The target is a muconolactone isomerase domain-containing protein from Actinomycetes.

Target sequence: MSPTRNTAATPTFMVFATLRDDTDFAEFAALREDEQKQLEVLRSEGRIGAHYVSPARRATFLEIVADDEAQVAETLATLPFARFFDADVYPTTPPDPAEVAHRARS

Starting minibinder sequence: SKEKRRLLEILKEFDGLDLRPQADQFTADELDKVLMVTNKRLPPLKWTAMSEEEKQRALEEAIREVRANA

Structures and binding changes alike are computed rather than measured, reflecting how a prediction model rates each variant's interface.

Round 1 makes L7Q in the binder's first helix, where Leu7 rests against the target's Phe25. The variant scores far below the starting design, which remains the template. The model cannot place it on the target with confidence, probably because a polar amide is a poor substitute for leucine beside an aromatic ring.

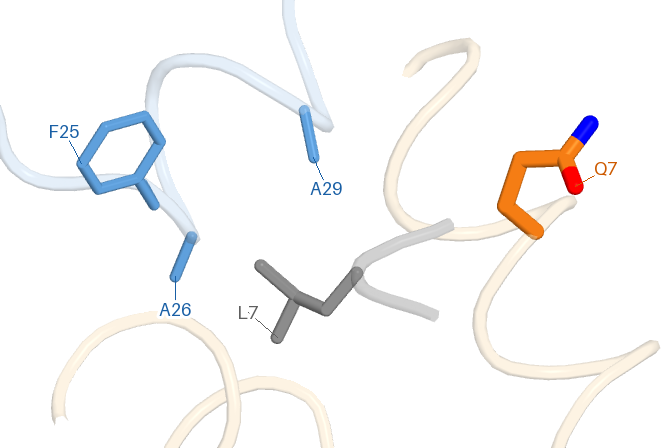
L7Q overlaid on the template's pose, with the old side chain in gray, the new one in orange and target Phe25, Ala26 and Ala29 in blue. Here and below, any dashes link polar atoms that lie close in one sampled model; only those that persist from model to model count as bonds in the text.

In round 2, E13R reverses the charge of binder Glu13, a first-helix residue that forms a salt bridge with target Arg32. The mutation is predicted to be deleterious. No reliable pose emerges, but the likely cost is that an attractive pair becomes two neighboring positive charges.

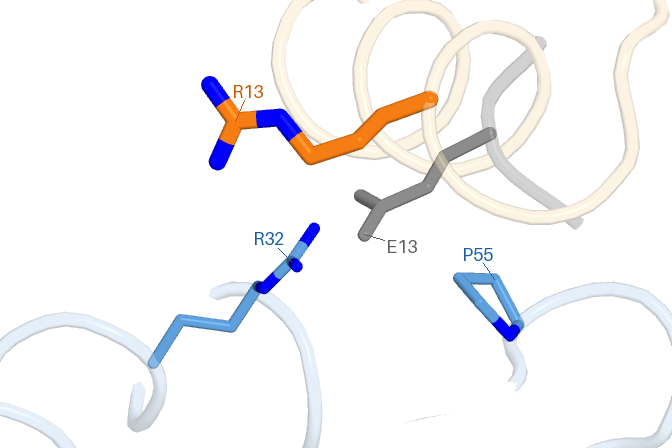
E13R overlaid on the template's pose, near target Arg32 and Pro55.

Round 3 moves to the binder's second helix with L35I, at another leucine that touches target Phe25. This scores far below the template, and its placement is uncertain. Isoleucine is just as hydrophobic but branches closer to the backbone, which suggests that packing against this ring depends on shape.

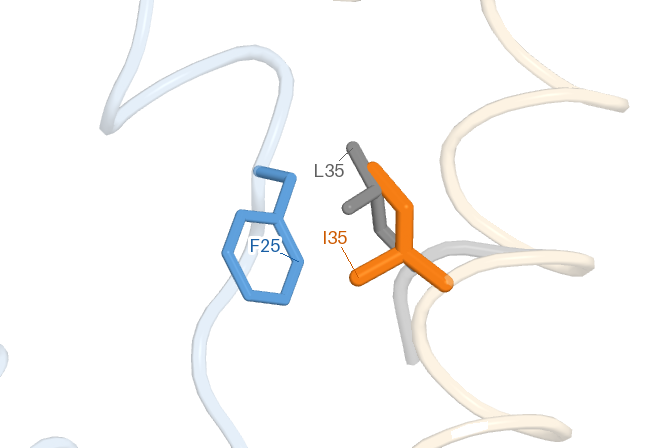
L35I overlaid on the template's pose, beside target Phe25.

One turn along, binder Asn39 hydrogen-bonds to the backbone of target Arg20 and lies against Phe25. Round 4 tries N39I, which is predicted to be strongly deleterious and yields no dependable pose. An isoleucine side chain cannot make that hydrogen bond, and it may leave a polar backbone group covered without a partner.

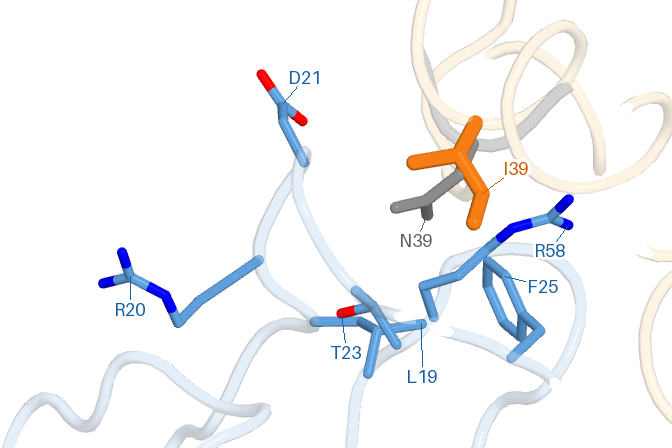
N39I overlaid on the template's pose, among target residues including Leu19, Arg20 and Phe25.

Round 5 tests D32N in the second helix. Binder Asp32 hydrogen-bonds to the backbone of target Phe25 and Ala26 while sitting near the negatively charged Asp24. The variant scores above the template and takes its place. Asn32 keeps both backbone bonds, packs against those two residues and adds a hydrogen bond to target Asp24; elsewhere, the backbone of binder Pro44 bonds to target Arg57. The amide probably helps by turning Asp24 into a partner while preserving the side chain's length.

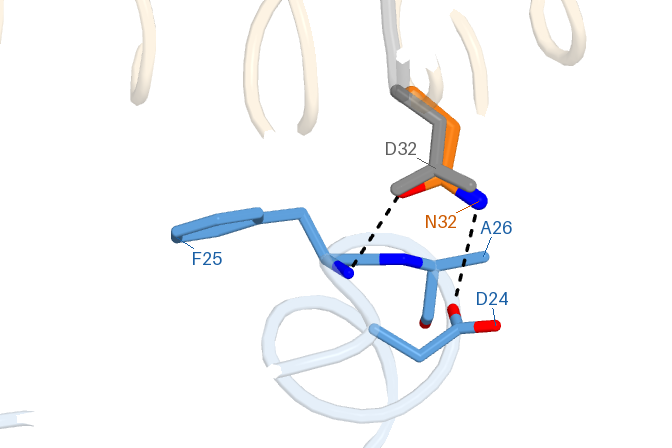
D32N with target Asp24, Phe25 and Ala26.

Round 6 introduces T38G at a second-helix threonine that only grazes target Arg58. The predicted effect is strongly deleterious, and the binding pose becomes uncertain. So slight a contact hardly explains the loss; glycine may instead destabilize the helix that carries binder Leu35 and Asn39.

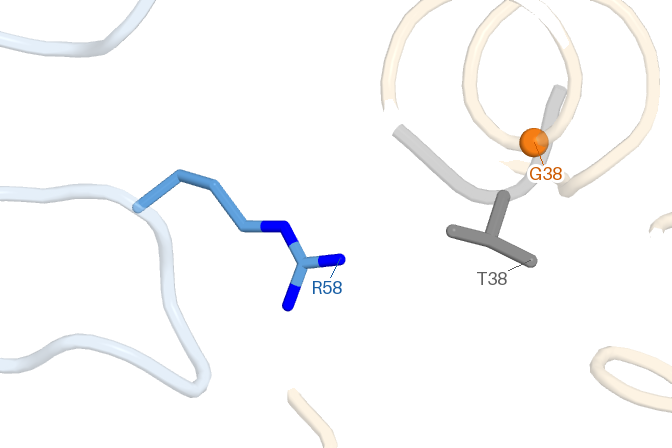
T38G overlaid on the template's pose, near target Arg58.

In round 7, N32E replaces the binder asparagine that bonds to target Asp24 and to the backbone of Phe25 and Ala26. It is predicted to be neutral, and Asn32 stays. Glu32 still packs against Phe25 and Ala26, but keeps only the Ala26 hydrogen bond and brings a negative charge back near Asp24. Charge alone therefore seems not to govern this position, perhaps because the longer glutamate has more freedom than aspartate to ease the repulsion.

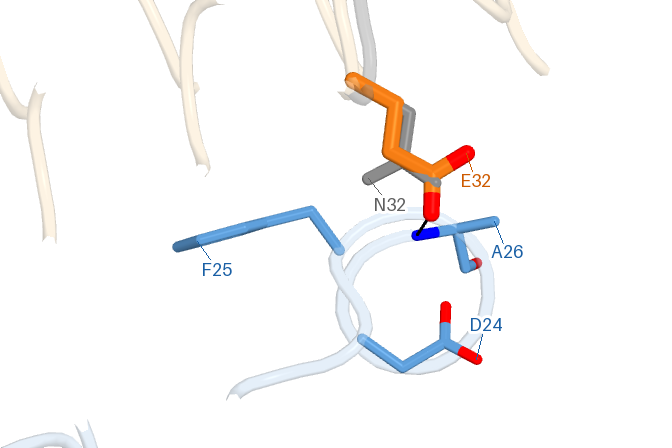
N32E beside target Asp24, Phe25 and Ala26.

Binder Met36, also on the second helix, lies against target Asp24 and Phe25. M36W, in round 8, is predicted to be deleterious, though with some doubt, and is not kept. Trp36 only brushes target Asp21, Asp22, Thr23 and Phe25. The rigid indole may follow this surface less closely than a flexible methionine.

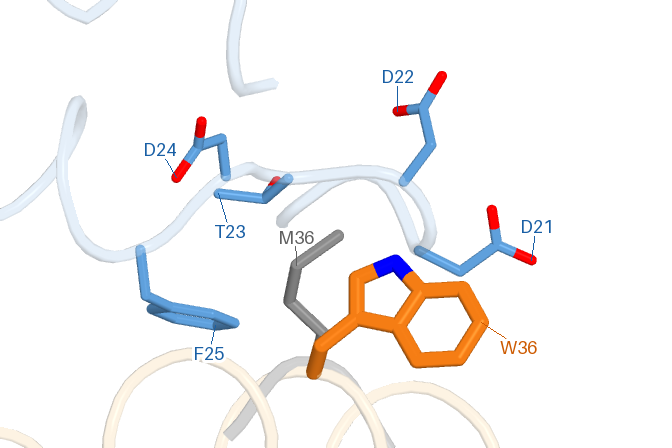
M36W along the target stretch from Asp21 to Phe25.

Round 9 makes N32R, again replacing the binder amide that hydrogen-bonds to target Asp24, Phe25 and Ala26. The variant scores below the template. Arg32 still touches Phe25 and Ala26, but loses all those bonds and forms no salt bridge with Asp24. New packing of binder Leu7 on target Ala29 and binder Phe14 on target Leu19 does not compensate. Unlike the other side chains tried here, arginine cannot accept a hydrogen bond from the backbone, which may be the problem.

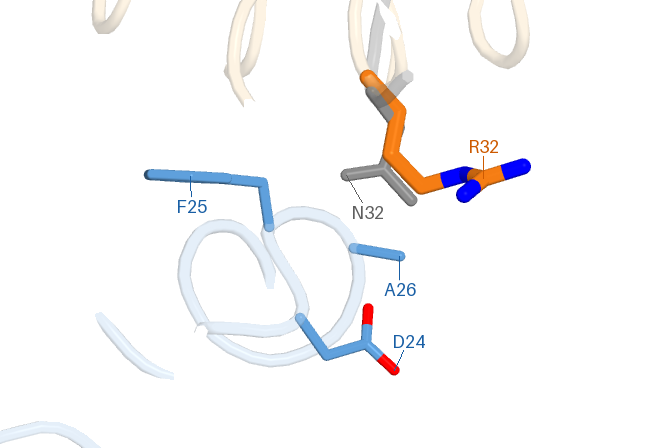
N32R next to target Asp24, Phe25 and Ala26.

With L7F, round 10 enlarges the first-helix leucine that contacts target Phe25. The prediction is deleterious. Phe7 reaches target Ala26 and Ala29 as well as Phe25, but binder Ile10 loses its contact with target Arg32, and binder Pro44 its bond to target Arg57. The larger ring may shift the binder enough to disturb the fit elsewhere.

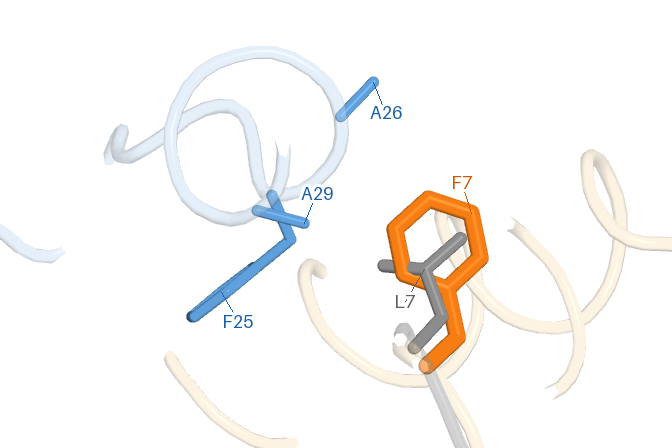
L7F with target Phe25, Ala26 and Ala29.

Round 11 puts N39K at the binder asparagine that meets the target's Arg20 backbone and Phe25. It scores far below the template, with no trustworthy pose. Lysine can donate hydrogen bonds, but its length and charge probably do not suit a site that fits a short, neutral amide.

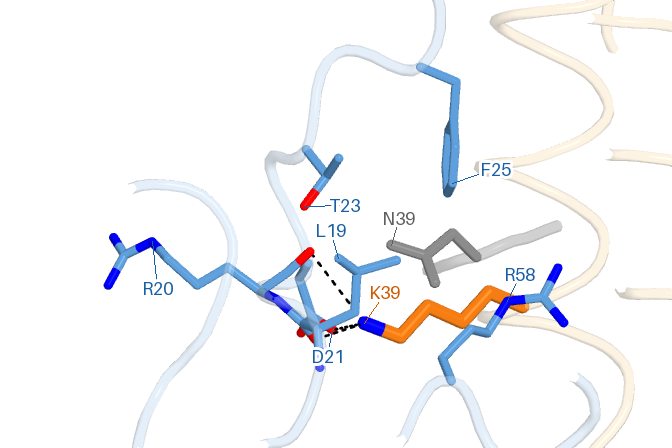
N39K among target residues including Arg20, Asp21 and Phe25.

Round 12 makes L42Y in the loop between the binder's second and third helices, where Leu42 has no consistent contact with the target. The mutation is predicted to be strongly beneficial and joins D32N in the template. Tyr42 has no consistent contact either, so direct interactions do not explain the gain. Binder Pro44 now packs against target Arg58 and binder Thr48 against target Ala56, while binder Ile10 leaves target Arg32 and binder Phe14 and Pro44 lose their backbone bonds to the target. Tyrosine may act by shaping the loop and repositioning the third helix.

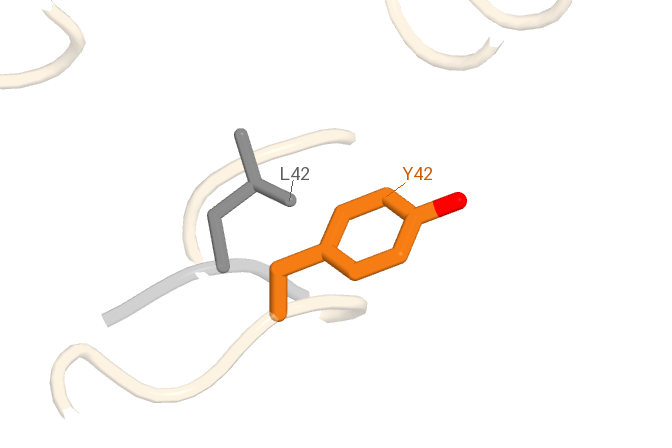
L42Y, with no target residue close enough to be drawn.

In round 13, P44E changes the third-helix proline that rests on target Arg57 and Arg58. The variant scores above the template and is carried forward. Glu44 hydrogen-bonds to target Ser54 and to the backbone of Ala56, Arg57 and Arg58. The likely benefit is that its carboxylate gathers several donors in this loop, which proline's ring cannot do. Nearby, binder Glu13 gains a salt bridge with target Arg57, and binder Asn39 loses a bond to target Arg58. Binder Phe14 shifts its packing from target Pro55 and Arg58 to Arg57 and regains its backbone bond to Arg58.

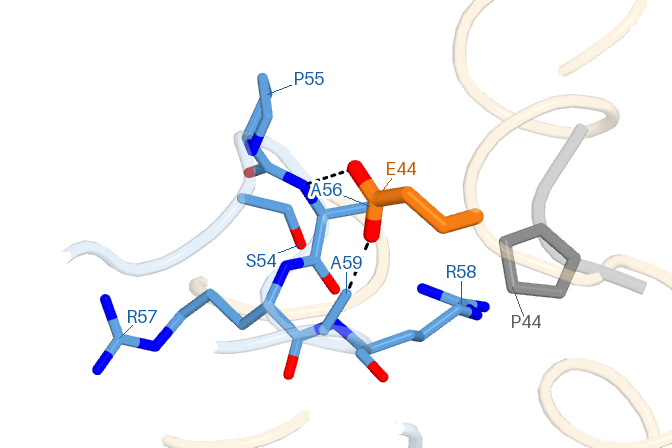
P44E with the target segment from Ser54 to Ala59.

Round 14 tests Y42Q. In the current template, binder Tyr42 meets the target only through a hydrogen bond from its own backbone to Arg58. The variant falls far below the template. Gln42 packs against target Arg57 and Arg58, but binder Glu13 loses its bridge to Arg57, and binder Phe14 trades target Leu19 and Arg57 for Pro55 and Arg58. This fits an indirect, structural role for tyrosine that neither leucine nor glutamine fills.

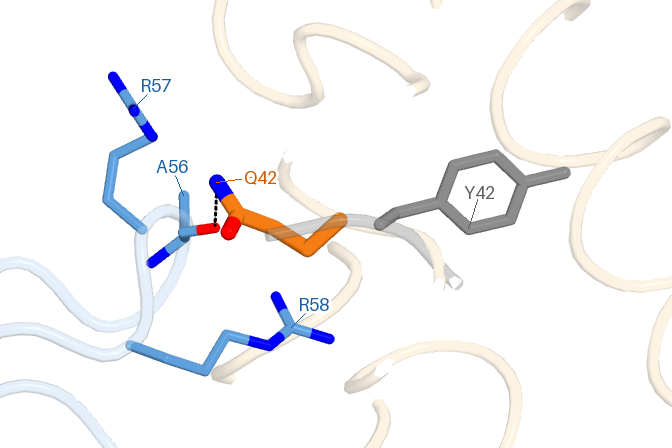
Y42Q near target Ala56, Arg57 and Arg58.

Binder Phe14, on the first helix, sits among target Leu19, Phe25, Phe28 and Arg57. Round 15 tries F14I, which is predicted to be deleterious. Ile14 keeps the bond from its backbone to target Arg58 but packs only against Phe25, while binder Trp47 picks up a contact with Arg58. The smaller side chain apparently cannot span the hydrophobic patch.

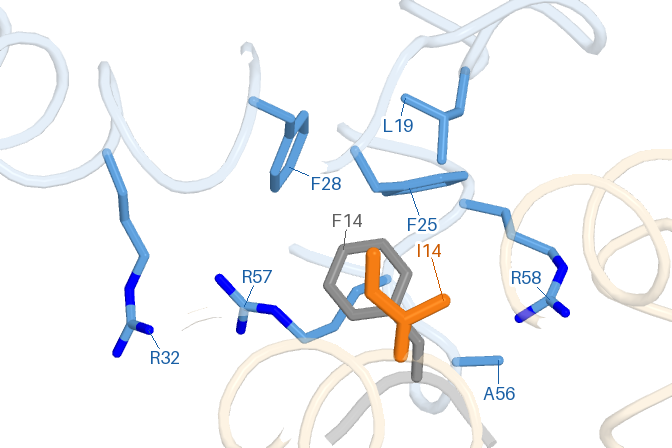
F14I among target residues including Leu19, Phe25, Phe28 and Arg57.

Round 16 applies D15F to the neighboring binder aspartate, which forms a salt bridge with target Arg58. It scores about level with the template, so Asp15 is retained. Phe15 packs against Arg58, and binder Asn39 gains hydrogen bonds to the same arginine. Binder Glu13 and Phe14 both let go of target Arg57, and Phe14 loses its backbone bond while gaining contact with target Pro55. The gains and losses plausibly cancel.

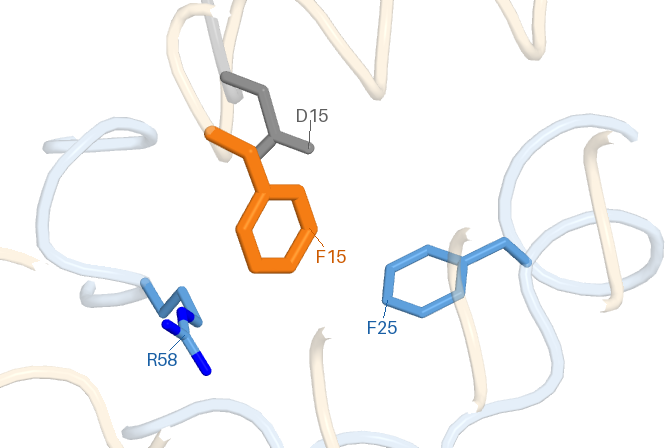
D15F with target Phe25 and Arg58.

In round 17, N39V replaces the binder asparagine that now packs against target Leu19 and Phe25 and still bonds to the Arg20 backbone. A strongly deleterious effect is predicted. Val39 touches target Leu19, Phe25 and Arg58, but the hydrogen bond is gone, and binder Glu13 and Phe14 lose target Arg57. Together with the isoleucine and lysine variants, this suggests that packing cannot replace a well-placed amide.

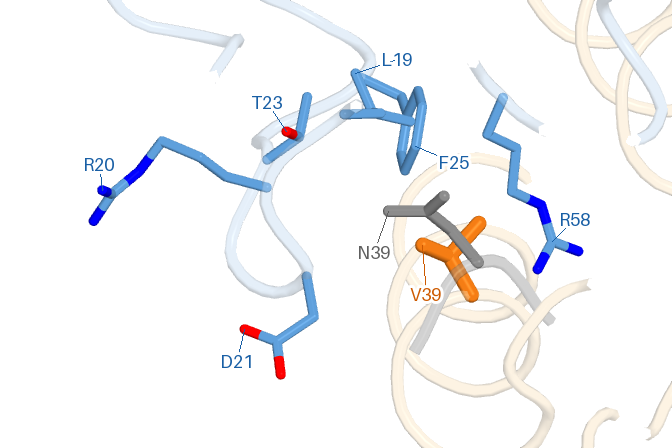
N39V with target residues including Leu19, Arg20, Phe25 and Arg58.

Round 18 makes E44S at the binder glutamate that bonds to target Ser54 and the backbone from Ala56 to Arg58. The variant scores below the template. Ser44 touches target Arg57 and Arg58 but hydrogen-bonds only to Arg57, through both its backbone and side chain, and binder Glu13 loses its bridge to that arginine. Serine is probably too short to engage the whole loop.

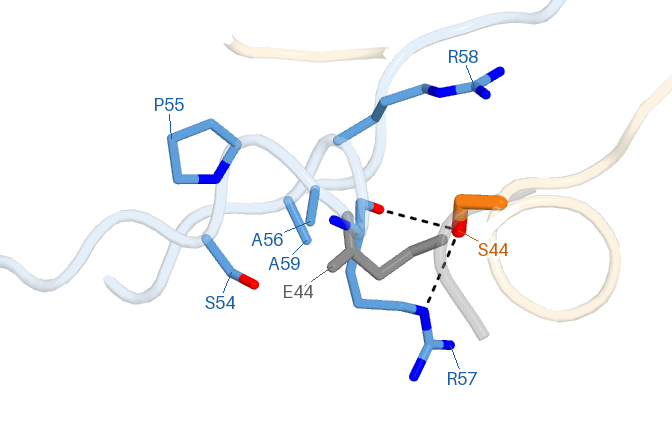
E44S beside target Ser54 through Ala59.

Round 19 tries E44N, putting an amide in place of the same carboxylate and its bonds to target Ser54, Ala56, Arg57 and Arg58. This is predicted to be strongly deleterious. Asn44 contacts only Arg57, by packing and a bond to its backbone, and binder Glu13 again loses its bridge there. Glutamate's reach and charge may both matter, though the contacts do not clearly explain why asparagine costs more than serine.

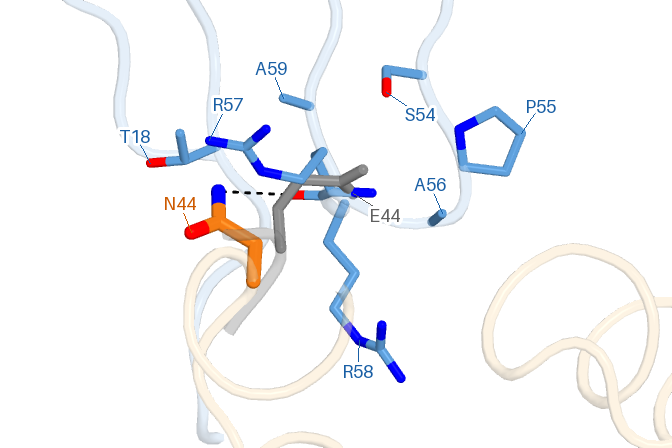
E44N with target Thr18 and Ser54 through Ala59.

The highest-ranked variant in the series is D32N/L42Y/P44E, which scores far above the starting design and has a confidently predicted interface.

Its sequence: SKEKRRLLEILKEFDGLDLRPQADQFTADELNKVLMVTNKRYPELKWTAMSEEEKQRALEEAIREVRANA

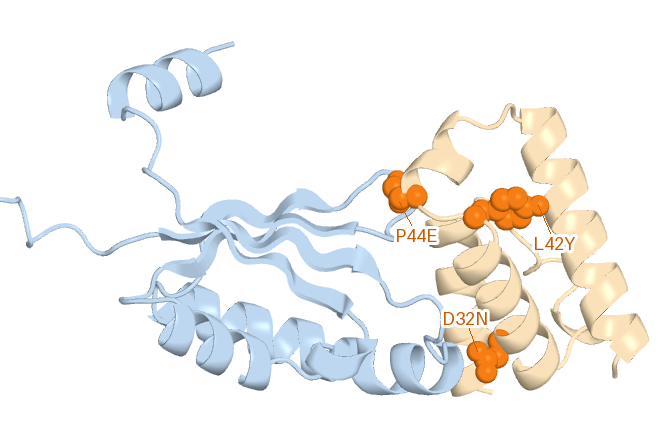
The whole complex, with the target in pale blue, the binder in pale orange and the D32N/L42Y/P44E side chains as orange spheres.

The predictions favor a binder that fits closely around target Phe25 and hydrogen-bonds to the backbone nearby. The hydrophobic center comes from binder Leu7, Ile10, Phe14 and Leu35, probably helped by Met36. Shape matters there: leucine is preferred at positions 7 and 35, and an aromatic ring at 14 reaches target Leu19 and Phe28.

Around that center, the predictions favor binder Asn39 for the target's Arg20 backbone and binder Glu44 for its Ser54 to Arg58 loop. Binder position 32 does best with asparagine, or about equally with glutamate, and position 13 with an acid facing target Arg32 and Arg57. Position 15 accepts either aspartate or phenylalanine. Binder Tyr42 and Thr38 are worth keeping despite their scant contact with the target, since they may hold the interface in shape.

The binder changes to avoid, as modelled, are polar or bulkier residues at 7, isoleucine at 14 or 35, arginine at 13 or 32, glycine at 38, hydrophobic residues or lysine at 39, glutamine at 42 and shorter side chains at 44.